Interviewer: What is the target, and where does the binder sit?

Designer: It is a diguanylate cyclase from Pseudomonadota, possibly just one domain. An 83-residue helical minibinder lies against a patch of helices and loops. Every structure and outcome here is computed, with no binding measurements involved.

Interviewer: The target sequence is: MTGLAIDPLTGVASADHFLGVLANVCHAADPLRAPVSLALVNVDHFTAFNARYDSATGDCELVRIARLIAGTGRHDDLVARLCEDRFAWLMPNTEALVAAELVEALRAAVQLNVPPEFELTVSIGFVTGWDNLSADQLIEAARTALQEAKGNGRNLVAMYRPTIGPTADLTAR

The starting binder, our first parent sequence, is: SAEEELRELERKLRRLERLRKRLKDPEAREVVQKNIKVARNLISKFKEYASSDPERRKFAFKSRKWTIELFIKQAEREIRRER

Backbone model:
């Protein structure tokens, strides 16, 4: 699979290219190496934004957000547009703490680098891959985290955490 | 006016083009070149707003202005890193 397609609006990778790269990264994964982190970035209330302003202005904002992700990321990172209002950000060799710092920096940068009246923000779900996770499992984990960020009020970052169960740790402060 | 807004966007594009010429790092130059191509497209599409409702045009202008200003800030950051 040579998936060299570029998203023509934003100039970042296409969904097909992203999926090919992610599959290769997961296939080459070695538990003795640094983990892979994956973030899904969703533009909050984008349908309403387009209805309020227009789709061409929304497209311009997607361009700006795509370039903010790319500018926050590192050389080896891959940024892709998955669909209208959702981006993927693949961070090879990136442990959870570093990934959390990067995605929070992005969230803050989006909020600070938009005309104030637009009030445009992103919600981000991310996962740091442990050994033996497939591409599909990483995507699903990041999607679950993204839904958590949205459910908690949007304009938030959430990290996927394996389910521990409903019992709260009463010693946690 | 639409004409004044277009001239402002074009001035910002020219500034971005000049910043690219100052960069030495080939990778940074490639990134800025991609942003220049994006900015040209944004400006070209903005011309379609010339007869649009003025409020709609104002928001379209502002979105494009902030986007090109972001590209300029990113290019300036890369120039500072080369020092």
């Amino acid at each position: 699979m040579t998936g060299l397609a570029i998203d023509p609006l934003t100039g970042v990778a296409s969904a097909d290219h992203f999926l090919g790269v992610l599959a290769n990264v997961c296939h080459a994964a070695d538990p003795l190496r640094a983990p892979v982190s994956l973030a899904l970035v969703n533009v909050d209330h984008f349908t309403a934004f387009n209805a309020r302003y227009d789709s061409a202005t929304g497209d311009c904002e997607l361009v700006r957000i795509a370039r903010l992700i790319a500018g926050t990321g590192r050389h080896d990172d891959l940024v892709a547009r998955l669909c209208e209002d959702r981006f993927a950000w693949l961070m090879p060799n990136t442990e959870a703490l570093v990934a959390a710092e990067l995605v929070e920096a992005l969230r803050a940068a989006v909020q600070l680098n938009v005309p104030p009246e637009f009030e445009l923000t992103v919600s981000i779900g991310f996962v740091t891959g442990w050994d033996n996770l497939s591409a599909d499992q990483l995507i699903e984990a990041a999607r679950t985290a993204l839904q958590e960020a949205k459910g908690n009020g949007r304009n938030l970052v959430a990290m996927y955490r394996p389910t521990i169960g409903p019992t709260a740790d009463l010693t946690a402060r | 006016s639409a004409e004044e807004e277009l001239r402002e966007l074009e001035r910002k594009l020219r500034r971005l083009e000049r910043l690219r010429k100052r960069l030495k790092d080939p990778e940074a130059r490639e990134v800025v070149q991609k942003n220049i191509k994006v900015a040209r497209n944004l400006i070209s599409k903005f011309k379609e707003y010339a007869s649009s409702d003025p409020e709609r045009r104002k928001f379209a202008f502002k979105s494009r202005k902030w986007t090109i200003e972001l590209f300029i800030k990113q290019a300036e950051r890369e120039i500072r890193r080369e020092r």

Would alanine 60 to phenylalanine, with tryptophan 66 to histidine, make the binder better?

Designer: Probably not; it looks far worse, with no reliable pose. Both sit in the binder's third helix, where Ala60 grazes target Thr57 and Trp66 lies against the target's Asn113 to Pro116. Added bulk at 60 or a smaller ring at 66 could be responsible.

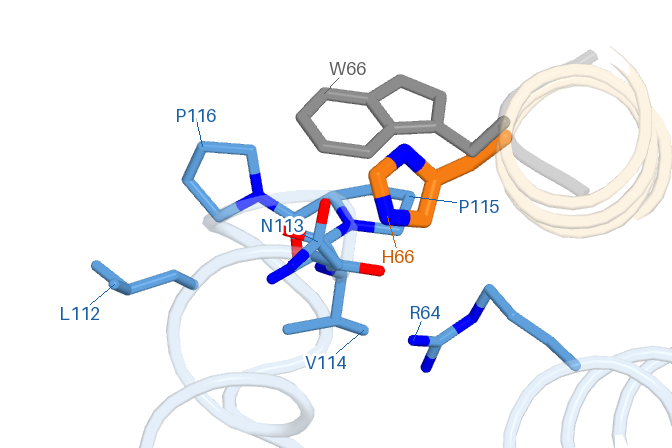
Tryptophan 66 to histidine, overlaid on the parent's pose near target Asn113 to Pro116, with the old side chain gray, the new orange and target residues blue. Here and below, any dashes link polar atoms that lie close in one sampled model; only those that persist from model to model count as bonds in the text.

Interviewer: Valine 38 to isoleucine, with glutamine 74 to glutamate, would impair recognition. True?

Designer: True, predicted recognition is badly impaired, and placement becomes uncertain. In the parent, second-helix Val38 touches target Val63, and third-helix Gln74 hydrogen-bonds to target Arg67's backbone. Glutamate cannot donate such a bond, but neither substitution is isolated here.

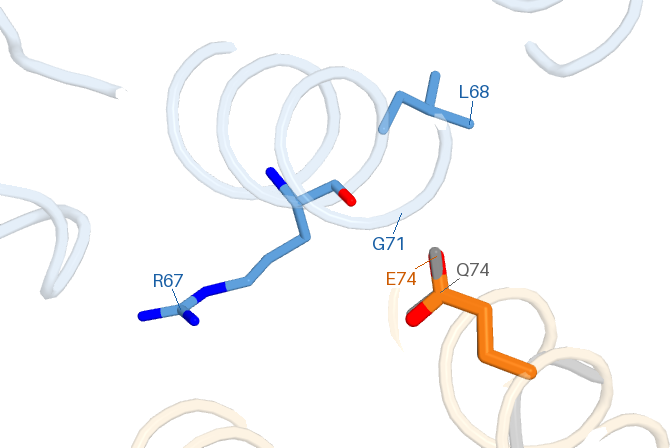
Glutamine 74 to glutamate, overlaid near target Arg67, Leu68 and Gly71.

Interviewer: Rate lysine 34 to glutamine plus valine 38 to phenylalanine: helps, hurts, or neutral?

Designer: It hurts greatly in the prediction, leaving no convincing pose. Binder Lys34 has no lasting target contact, so a ring crowding Val38's place against target Val63 is plausible, though unproven.

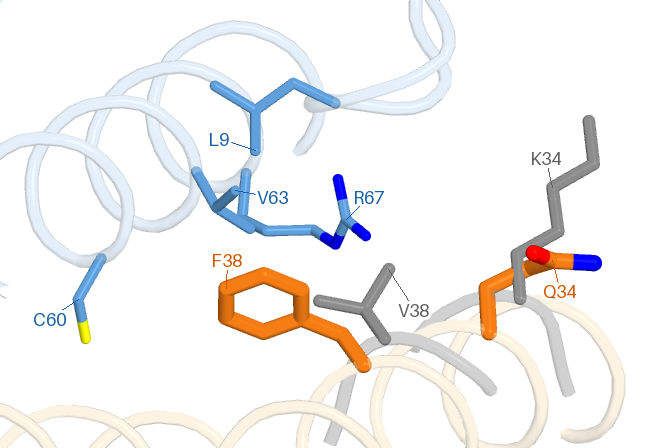
Valine 38 to phenylalanine and lysine 34 to glutamine, with target Leu9, Cys60, Val63 and Arg67.

Interviewer: How does binding shift, if at all, with arginine 56 to leucine and alanine 60 to asparagine?

Designer: Predicted binding falls steeply, without a dependable pose. Leucine cannot keep the salt bridge from third-helix Arg56 to target Asp54, while asparagine adds polar bulk near target Thr57. Either may matter.

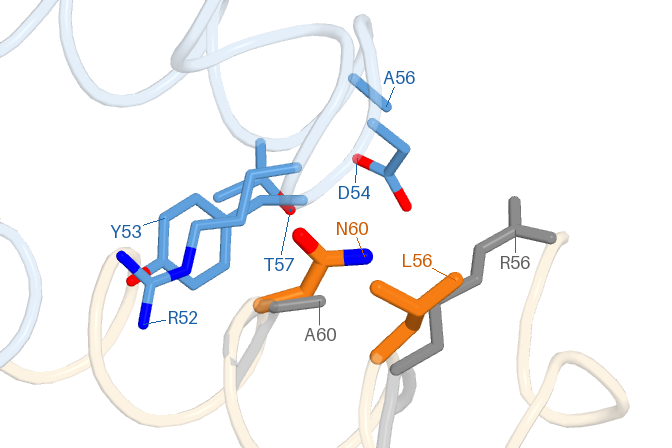
Arginine 56 to leucine and alanine 60 to asparagine, overlaid near target Asp54 and Thr57.

Interviewer: Which way do serine 63 to methionine and isoleucine 72 to valine move affinity?

Designer: Upward; affinity likely rises, and this variant becomes the parent sequence. Third-helix Ser63 touches target Cys60 and Phe118 and hydrogen-bonds to Glu61. Methionine gives up that bond but touches all three, plus target Phe49 and Thr57, suggesting it fills a largely hydrophobic hollow. Position 72 makes no steady contact either way, though its contribution cannot be separated.

The pose also moves. Binder Val38 trades target Val63 for Leu9, and binder Leu42 and Lys45 reach target Ala56. Hydrogen bonds from binder Glu27 and Asn35 to target His75 and Arg67, respectively, disappear.

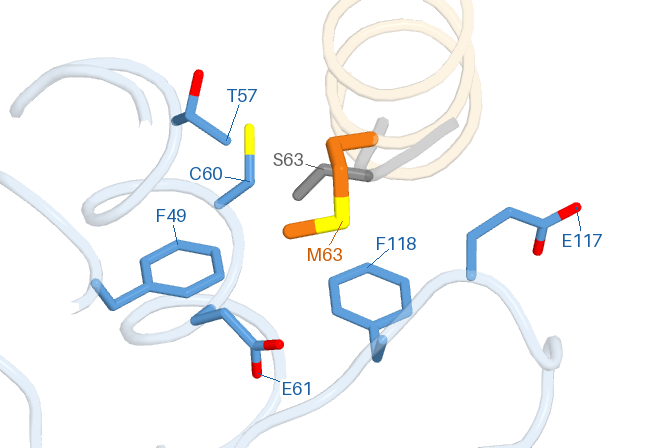
Serine 63 to methionine, with target Phe49, Thr57, Cys60, Glu61 and Phe118.

Interviewer: How would phenylalanine 59 to glutamine change engagement with the target?

Designer: It sharply weakens predicted engagement, and no clear pose emerges. Third-helix Phe59 nestles among target Phe49, Tyr53, Thr57, Glu117 and Glu119. A flexible polar amide probably cannot replace a ring beside those aromatics.

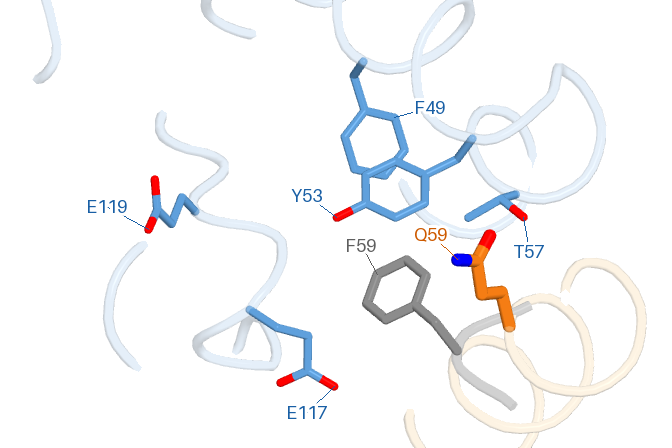
Phenylalanine 59 to glutamine, with target Phe49, Tyr53 and Glu117.

Interviewer: Would glutamine 74 to glutamate, by itself, improve the binder?

Designer: Probably, yes, and it joins the parent sequence. In the shifted pose, Gln74 only brushes target Arg67, whereas glutamate rests against it and forms a salt bridge. A close like-charge approach between binder Arg77 and target Arg67 also disappears, so better charge matching is the likely reason. The earlier variant containing Glu74 has both Ile38 and a different parent, and either could explain the contrast.

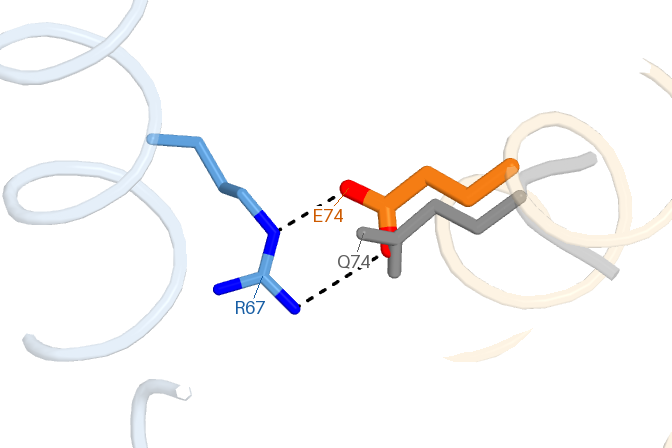
Glutamine 74 to glutamate, with target Arg67.

Interviewer: Phenylalanine 59 to leucine, with threonine 67 to methionine, would impair recognition. Is that so?

Designer: Yes, severely in the prediction, with no trustworthy placement. Leucine is hydrophobic but lacks Phe59's flat face for target Phe49 and Tyr53. Methionine may be too long where third-helix Thr67 meets target Cys60 and Val63. Their effects remain entangled.

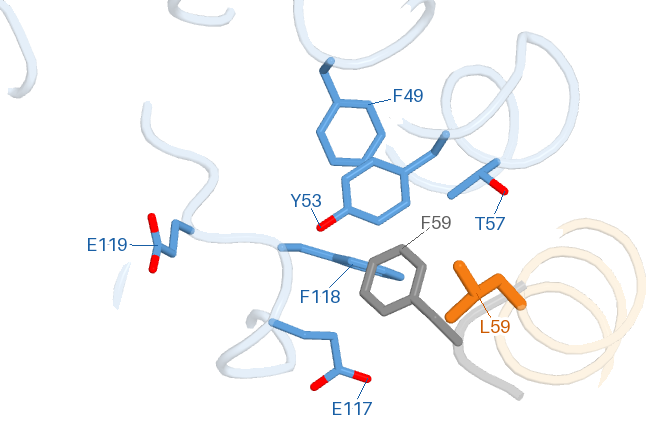
Phenylalanine 59 to leucine, with target Phe49, Tyr53 and Phe118.

Interviewer: Does valine 38 to aspartate, with tryptophan 66 to tyrosine, help, hurt or do neither?

Designer: It is predicted to hurt considerably. Val38 packs against target Leu9, whereas aspartate only skims Pro8 and Leu9, a poor setting for a charge. Tyrosine keeps Trp66's contacts with target Pro115 and Phe118 but loses target Arg64. Both losses could contribute.

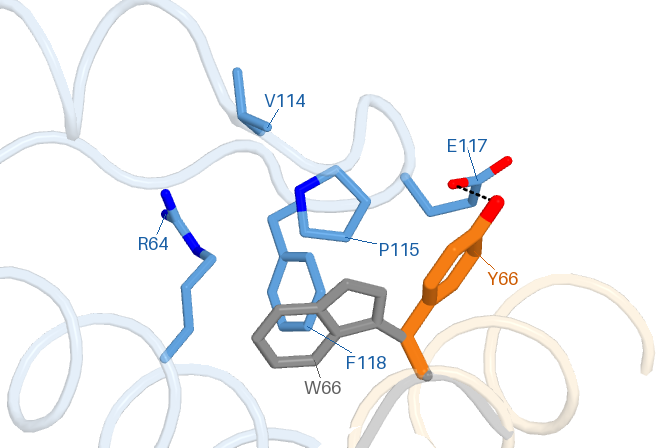
Tryptophan 66 to tyrosine, with target Arg64, Pro115 and Phe118.

Interviewer: Can you tell me how binding shifts with leucine 42 to alanine?

Designer: Modelled binding drops a long way. Second-helix Leu42 covers target Ala56 and Cys60, while alanine scarcely reaches Ala56. The shorter side chain probably leaves a hydrophobic gap.

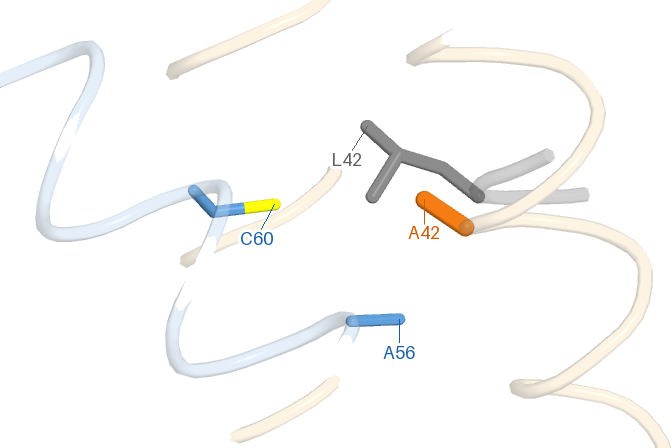
Leucine 42 to alanine, with target Ala56 and Cys60.

Interviewer: Predict the direction of affinity for arginine 64 to isoleucine plus threonine 67 to tyrosine.

Designer: Downward; affinity likely plunges, and the pose is unresolved. The binder's third-helix Arg64 forms a salt bridge with target Asp54 and a hydrogen bond to Thr57, both impossible for isoleucine. Tyrosine might also crowd target Cys60 and Val63.

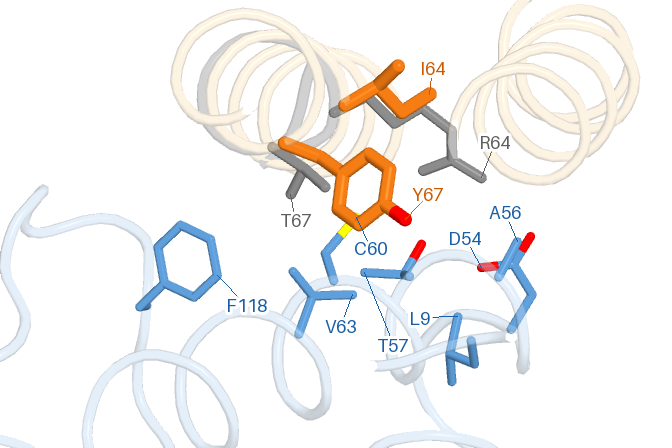
Threonine 67 to tyrosine and arginine 64 to isoleucine, overlaid near target Asp54, Thr57, Cys60 and Val63.

Interviewer: What would arginine 56 to glutamate do to engagement?

Designer: Predicted engagement weakens drastically, with no settled pose. Binder Arg56 now hydrogen-bonds to target Arg52's backbone. Glutamate cannot donate that bond, and its charge may be unwelcome near target Asp54.

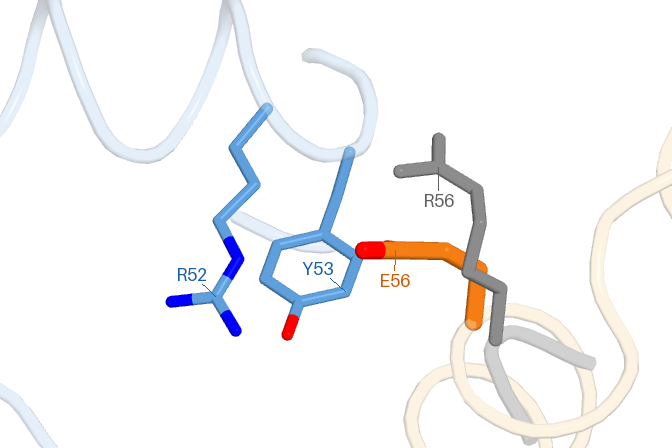
Arginine 56 to glutamate, overlaid near target Arg52 and Tyr53.

Interviewer: Would valine 38 to phenylalanine and arginine 64 to phenylalanine make a better binder?

Designer: Probably not; it looks much worse. Phe38 keeps target Leu9 and adds Asp59, Cys60 and Val63, while Phe64 lies on target Ala56, Thr57 and Cys60. However, the arginine's salt bridge and hydrogen bond vanish. Binder Leu42 also loses target Ala56, binder Tyr49 its bond to target Thr57, and binder Thr67 its contact with target Val63. The new packing apparently cannot compensate.

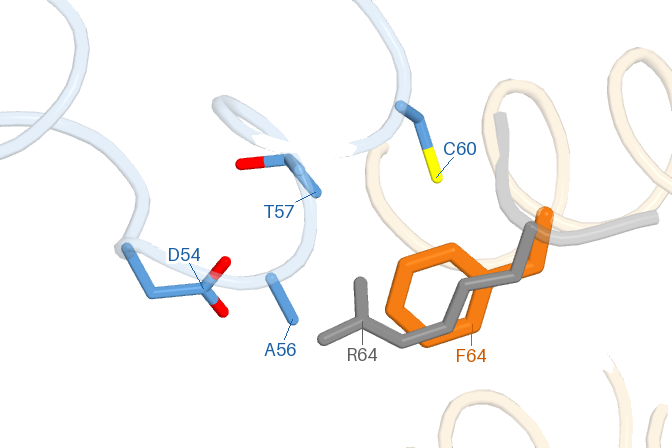
Arginine 64 to phenylalanine, with target Asp54, Ala56, Thr57 and Cys60.

Interviewer: True or false: phenylalanine 59 to leucine, with arginine 64 to phenylalanine, would impair recognition?

Designer: True; predicted recognition suffers heavily, and no firm pose appears. The binder gives up both its ring beside target Phe49 and Tyr53 and a charged partner for target Asp54. Neither substitution can take sole blame.

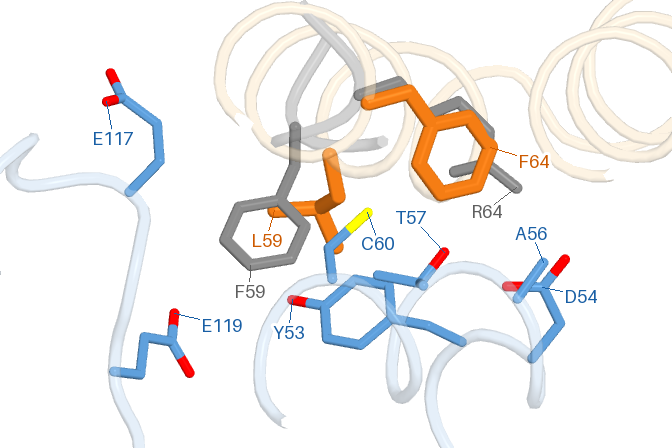
Phenylalanine 59 to leucine and arginine 64 to phenylalanine, overlaid near target Tyr53, Asp54 and Thr57.

Interviewer: How do you rate arginine 64 to valine alone?

Designer: It hurts badly, by prediction. Valine touches target Cys60 but forfeits the bonds to Asp54 and Thr57. Binder Tyr49 loses its hydrogen bonds to that same pair, and binder Phe59 leaves target Phe49, despite a new salt bridge between binder Lys45 and target Asp59. The arginine seems to support a polar network, consistent with every hydrophobic replacement tried there.

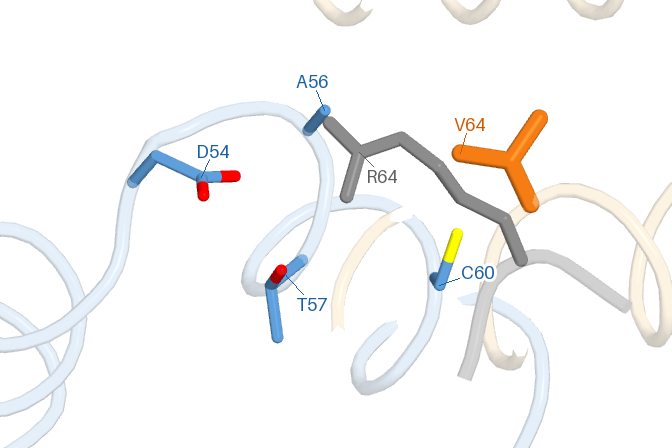
Arginine 64 to valine, with target Asp54, Thr57 and Cys60.

Interviewer: Which design is best overall?

Designer: The one carrying serine 63 to methionine, isoleucine 72 to valine and glutamine 74 to glutamate. It is predicted to be far better than the start, with a confidently modelled interface.

Its sequence is: SAEEELRELERKLRRLERLRKRLKDPEAREVVQKNIKVARNLISKFKEYASSDPERRKFAFKMRKWTIELFVKEAEREIRRER

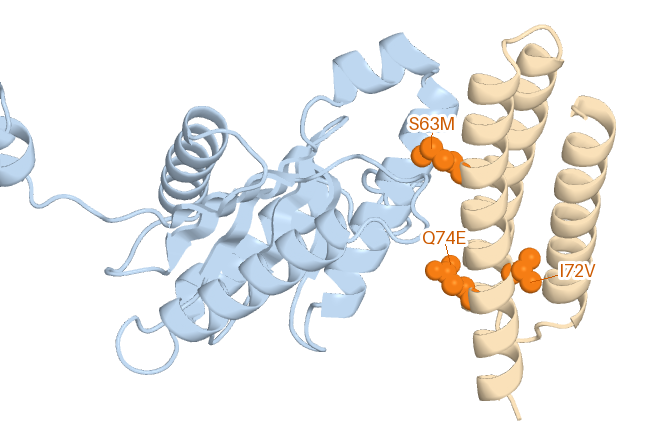
The final complex, target pale blue and binder pale orange, with side chains that differ from the start as orange spheres.

Interviewer: What does this target want from a binder?

Designer: The predictions favor a hydrophobic center: the binder's aromatic Phe59 against target Phe49 and Tyr53, its long Met63 reaching target Phe49 and Phe118, and its Leu42 over target Ala56 and Cys60. Around that, they favor matched polar groups: binder Arg64 and Tyr49 at target Asp54 and Thr57, binder Arg56 at target Arg52's backbone, and binder Glu74 opposite target Arg67.

Binder Val38, Ala60, Trp66 and Thr67 seem worth keeping, although they change only in paired substitutions. The predictions argue against shortening Leu42, making position 59 polar, reversing the charge at 56, or trading the binder's Arg64 for hydrophobic packing.